Editing a minibinder against an archaeal DDE domain-containing protein

The target is a DDE domain-containing protein from Candidatus Calditenuaceae archaeon HR02, and the sequence used here may be just one domain of it. The site is a largely hydrophobic surface of strands and their flanking loops, dotted with charged residues. The starting binder has 94 residues, forming three helices and a tail. Every structure and binding outcome below comes from computation, not from experiment.

Target sequence: MFMGFLDGLRTPVPVVLYALFLIDDTEVRLGGSSAWFFIAYEPLERKILGMWLSWTRNQLVVERFLRELVRRFGRHPVYADGGSHYLAACKSLGLEHRV

Starting binder: SEEEEIEEELEEAAEELIDAINEIVEEAEESSDSDPKEVLKKVKKKVAKPLAKLVKKFGSKLNPKDILSKLAKLLNKKLPESNDVEFPIDLDDD

Variant 1. Predicted binding strength for the K44D variant seems lower than for the running best, which is the starting design. On the binder's second helix, K44 lies against target D24 and T26 and forms a salt bridge with D24. The variant cannot be placed reliably, but aspartate presumably turns that attraction into repulsion. K44 stays.

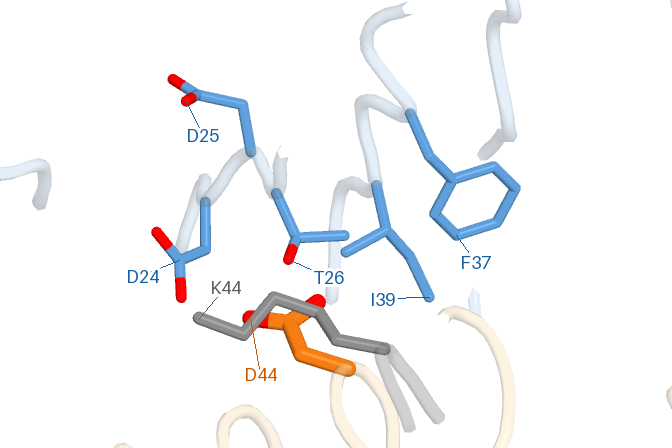
K44D near target D24, D25 and T26, with the old side chain gray, the new one orange and target residues blue. Dashes in these pictures mark polar contacts in a single prediction; the discussion ignores those that don't recur across predictions.

Variant 2. It would seem that L40A leaves predicted affinity for the target much lower. Binder L40, also on the second helix, nestles among target L22, I39 and Y41. No trustworthy arrangement emerges for the variant, though alanine is probably too short to fill this hydrophobic patch. The edit is dropped.

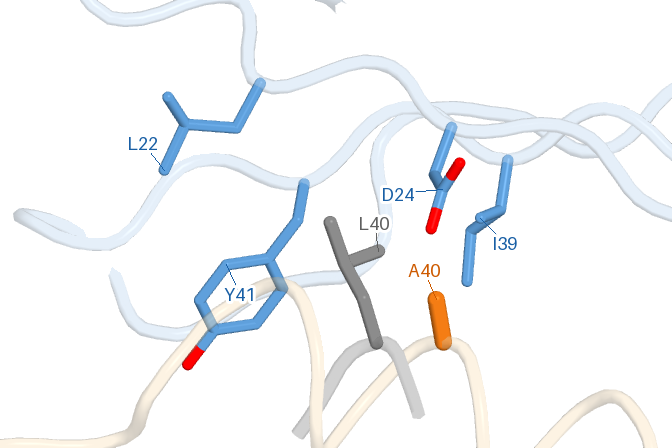
L40A beside target L22, I39 and Y41.

Variant 3. Carrying L91Y, the binder is predicted to bind far better than the running best. In the binder's tail, L91 rests on target L53, whereas the tyrosine finds no lasting partner. The binder shifts: its L51 gains target F37, its K56 gains target L30 and its L68 gains target A35. Contacts from binder S31, V43 and K65 to target R46, I48 and W55, respectively, are lost. The benefit may come from this reseating of the helices, since the new ring offers no direct explanation. L91Y is carried forward.

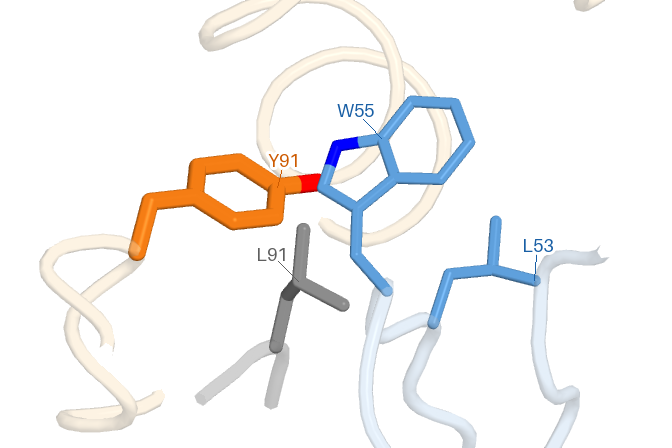
L91Y near target L53 and W55, with the old binder laid onto the new pose.

Variant 4. The pair S31A and I67V yields a binder that, compared to the running best, is expected to grip the target less firmly. On the binder's first helix, S31 only grazes target R46, while A31 hydrogen-bonds to it through the backbone. On the third helix, I67 brushes target W55, and the shorter valine loses that touch. As the pose shifts, binder E29 gains target K47 and I48, but binder P36 and L40 leave target Y41, and binder L51 leaves target V28. The lost packing may outweigh the gains, though neither edit can be singled out. Both are dropped.

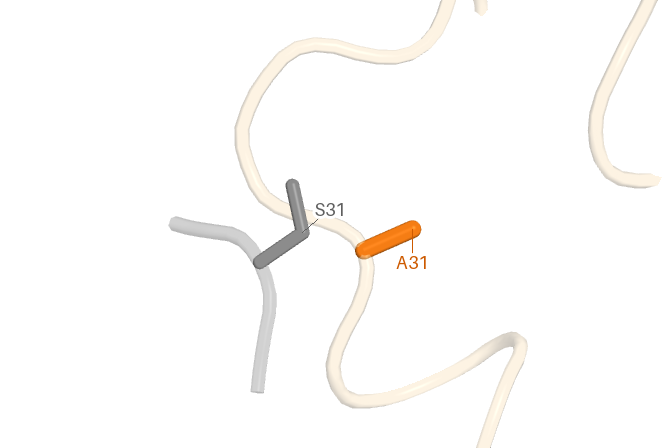
S31A, with the old binder laid onto the new pose and no target residue close enough to draw.

Variant 5. Introducing K65R will, by prediction, leave binding to the target about intact. Neither lysine nor arginine at this position on the binder's third helix holds a stable contact with the target. The swap also preserves the positive charge, so it probably changes little that the target encounters. K65 stays.

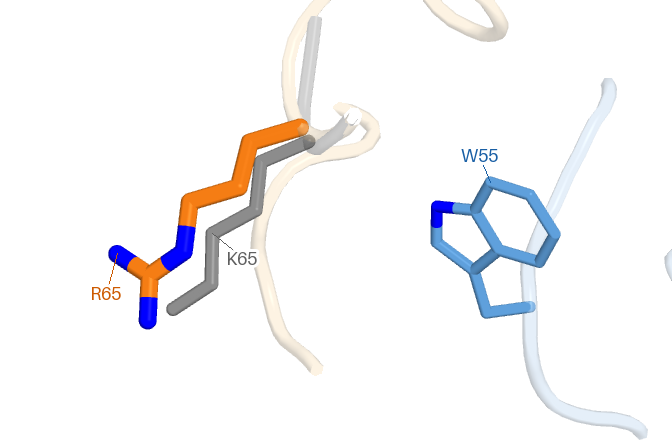
K65R near target W55.

Variant 6. Modelled binding strength for the D92Q variant seems level with the running best. Tail residue D92 forms a salt bridge with target R64 in the starting design, but in the running best it only skims that arginine. Glutamine removes the charge and makes no regular contact, suggesting that the faded pairing contributes little. The edit is not kept.

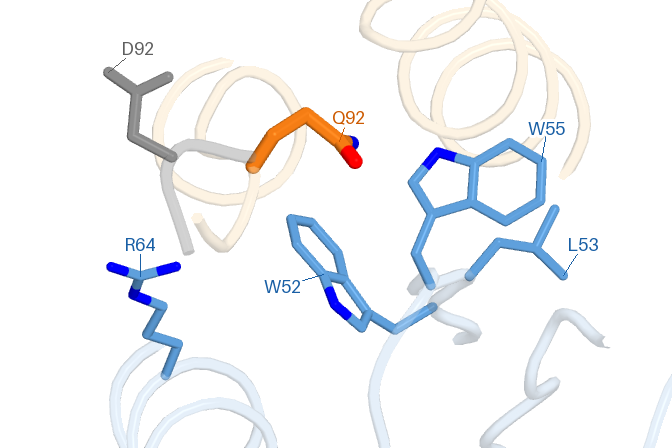
D92Q near target W52, L53, W55 and R64, with the old binder laid onto the new pose.

Variant 7. It would seem that K56F leaves computed affinity about where it was. K56, on the binder's second helix, leans against target L30. Phenylalanine might look a natural partner for leucine, but the pose shifts and the ring settles on nothing. This particular contact appears dispensable, and the running best is unchanged.

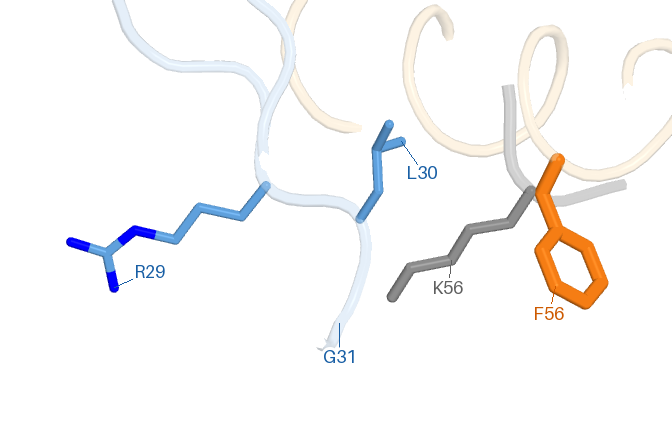
K56F beside target R29, L30 and G31.

Variant 8. Carrying P36Y and V55W, the binder is predicted to bind far worse than the running best. The edits lie toward opposite ends of its second helix, where P36 fits against target Y41 and P43, and V55 against target L30. The variant has no dependable placement. Large rings may crowd spots that suit compact side chains, but either edit or both could be responsible. Neither is kept.

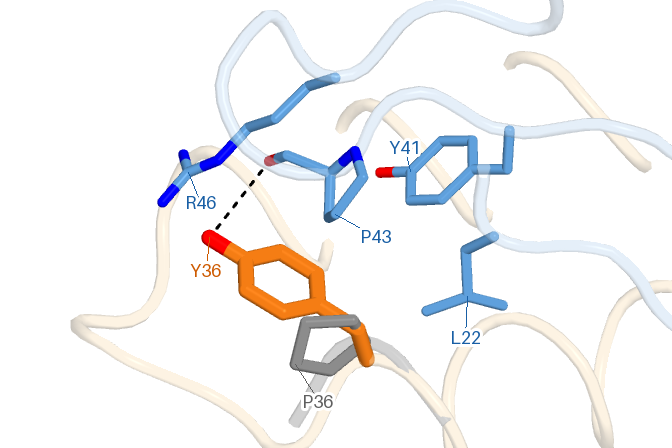
P36Y near target L22, Y41, P43 and R46.

Variant 9. Combining I21A and A72R yields a binder that, compared to the running best, is expected to grip the target more firmly. On the binder's first helix, I21 presses against target I48, while alanine only lightly meets target I48 and M51. On the third helix, A72 touches target W52 and L53, and arginine keeps just W52, a ring well suited to its long, positively charged side chain. The pose shifts: binder K44 gains a hydrogen bond to the backbone of target D25, and binder P80 reaches target Y18 and F73. Binder N76 and L79 stop packing against target M51. The new seating may explain the gain, which cannot be assigned to either edit alone. Both are carried forward with L91Y.

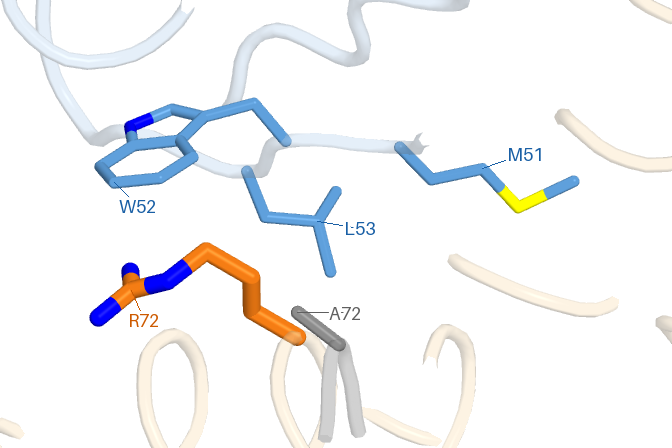
A72R beside target M51, W52 and L53.

Variant 10. Introducing N76P will, in the model, sharply lower binding to the target. N76, on the binder's third helix, hydrogen-bonds to the backbone of target M51. Proline cannot donate a hydrogen bond, tends to disrupt helices, and here keeps no firm contact. The binder moves, gaining some packing around target L22 to D24 but losing contacts with target Y41, L30 and S54. Both the missing bond and a distorted helix could contribute. N76 stays.

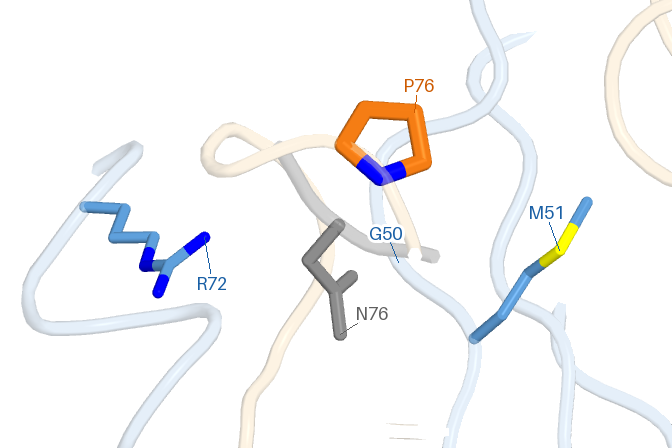
N76P near target G50, M51 and R72.

Variant 11. Predicted binding strength for the L68Y variant seems lower than for the running best. At this third-helix position, leucine and tyrosine both contact target A35, L53, S54 and W55. Elsewhere, binder V43 and D84 gain target I48 and Y18, respectively, but binder L71 loses target L53 and binder K44 loses its bond to the target D25 backbone. The larger, more polar side chain may fit less comfortably, although the contacts give no clear cause. The edit is dropped.

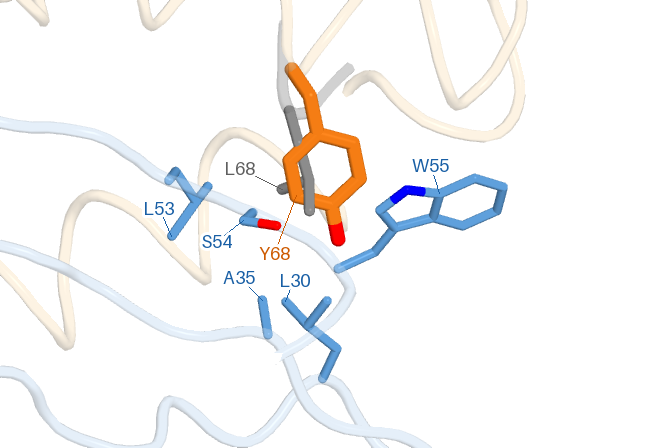
L68Y among target A35, L53, S54 and W55.

Variant 12. It would seem that L40D together with F87Y leaves predicted affinity much lower. Binder L40 occupies the patch of target L22, I39 and Y41, while tail residue F87 now lies on target T11 and P12. The variant's position is too uncertain to read contacts from. A negative charge in a hydrophobic patch near target D24 is the likelier culprit, given the result for L40A, but the added hydroxyl of F87Y is not tested alone. Neither edit is kept.

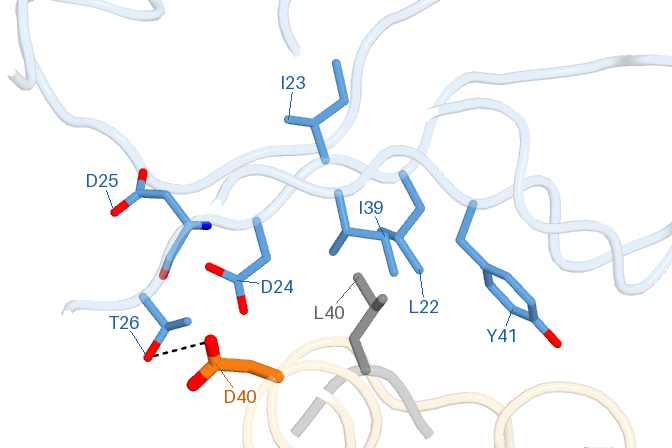
L40D near target L22, D24, I39 and Y41.

Variant 13. Carrying K65R, this time alongside I21A and A72R, the binder is predicted to bind much like the running best. Once again, neither side chain at this third-helix position engages the target consistently, which probably explains the indifference. K65 stays.

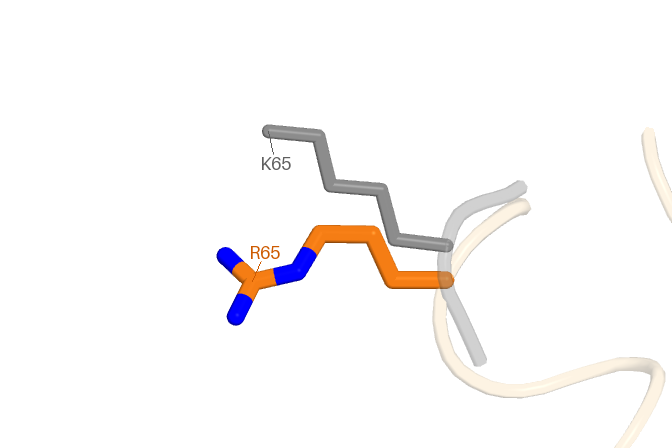
K65R, with no target residue close enough to draw.

Variant 14. L40M yields a binder that, compared to the running best, is expected to grip the target about as firmly. Methionine keeps leucine's contacts with target L22, I39 and Y41 and extends to target I23 and D24. Binder V43 gains target I48, while binder K44 loses its bond to the target D25 backbone. Alongside the alanine and aspartate variants, this suggests that the patch needs hydrophobic bulk but tolerates some variety in shape. L40 is retained.

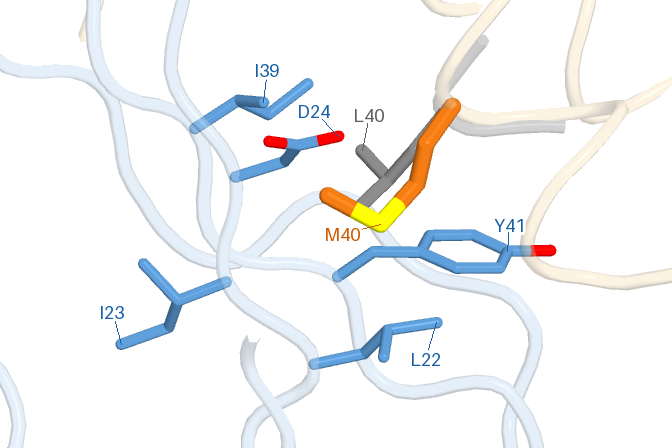
L40M among target L22, I23, D24, I39 and Y41.

Variant 15. Introducing R72W will, by prediction, greatly lower binding to the target. Binder R72 lies along target W52. Tryptophan keeps that contact, touches target E68 and hydrogen-bonds to the backbone of target M51. Nearby contacts rearrange: binder S82 bonds to the backbone of target R72, binder P80 trades target Y18 for K47, and binder L68 leaves target A35. The bond from binder K44 to target D25 also goes. The rigid ring may disturb a fit that accommodates small alanine or flexible arginine, but the contacts do not explain so large a fall. The edit is dropped.

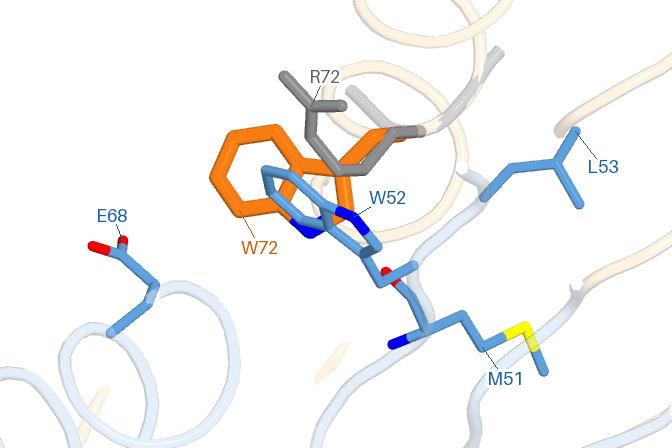
R72W beside target M51, W52, L53 and E68.

Variant 16. Computed binding strength for the variant with L75Y and E86L seems far lower than for the running best. L75, on the binder's third helix, sits against target M51, while tail residue E86 makes only glancing contact with target P12 and V15. No reliable complex emerges. Tyrosine may crowd the methionine, or leucine may unsettle the acidic tail, and the two effects cannot be separated. Neither edit is kept.

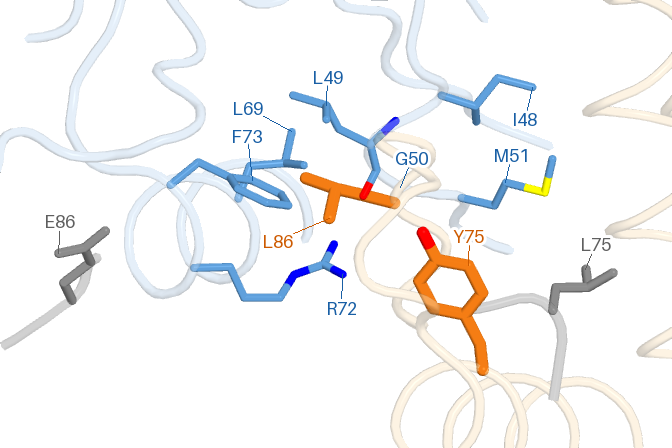
L75Y and E86L near target I48, L49, G50, M51 and F73, with the variant laid onto the earlier design's pose.

The overall best is variant 9, carrying I21A, A72R and L91Y. It is predicted to bind far better than the starting design, and its interface is modelled with confidence.

Final binder: SEEEEIEEELEEAAEELIDAANEIVEEAEESSDSDPKEVLKKVKKKVAKPLAKLVKKFGSKLNPKDILSKLRKLLNKKLPESNDVEFPIDYDDD

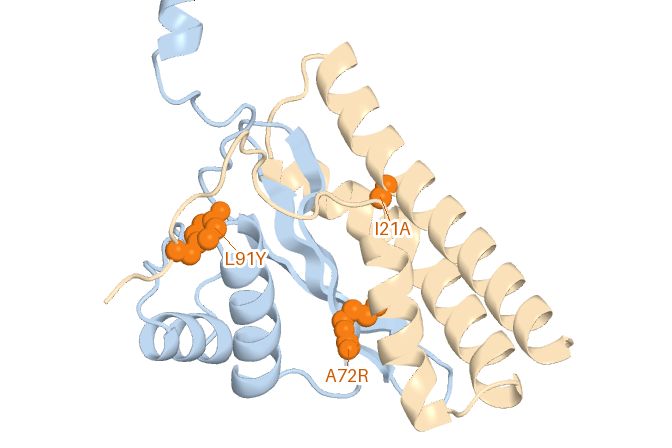
The whole final complex, with the target pale blue, the binder pale orange and side chains that differ from the start shown as orange spheres.

For this target, the predictions favor helices that cover the strands with medium-sized hydrophobic side chains. Binder position 40 wants leucine or methionine against target L22, I39 and Y41, and position 68 prefers leucine to tyrosine against target A35 and L53 to W55. Binder V25, P36, V47, L51, V55 and L75 extend this surface, though none is tested alone. The favored polar partners are binder K44 at target D24 and binder N76 at the target M51 backbone. Arginine at binder position 72, against target W52, is favored in combination with A21. Tyrosine is favored at binder position 91, apparently for its effect on the pose, while positions 56, 65 and 92 tolerate the swaps tried.

The predictions argue against a negative charge at binder position 44, a small or probably a charged side chain at 40, proline at 76, tyrosine at 68 and tryptophan at 72. Large rings at 36, 55 and 75 are also suspect, although they appear only in paired edits.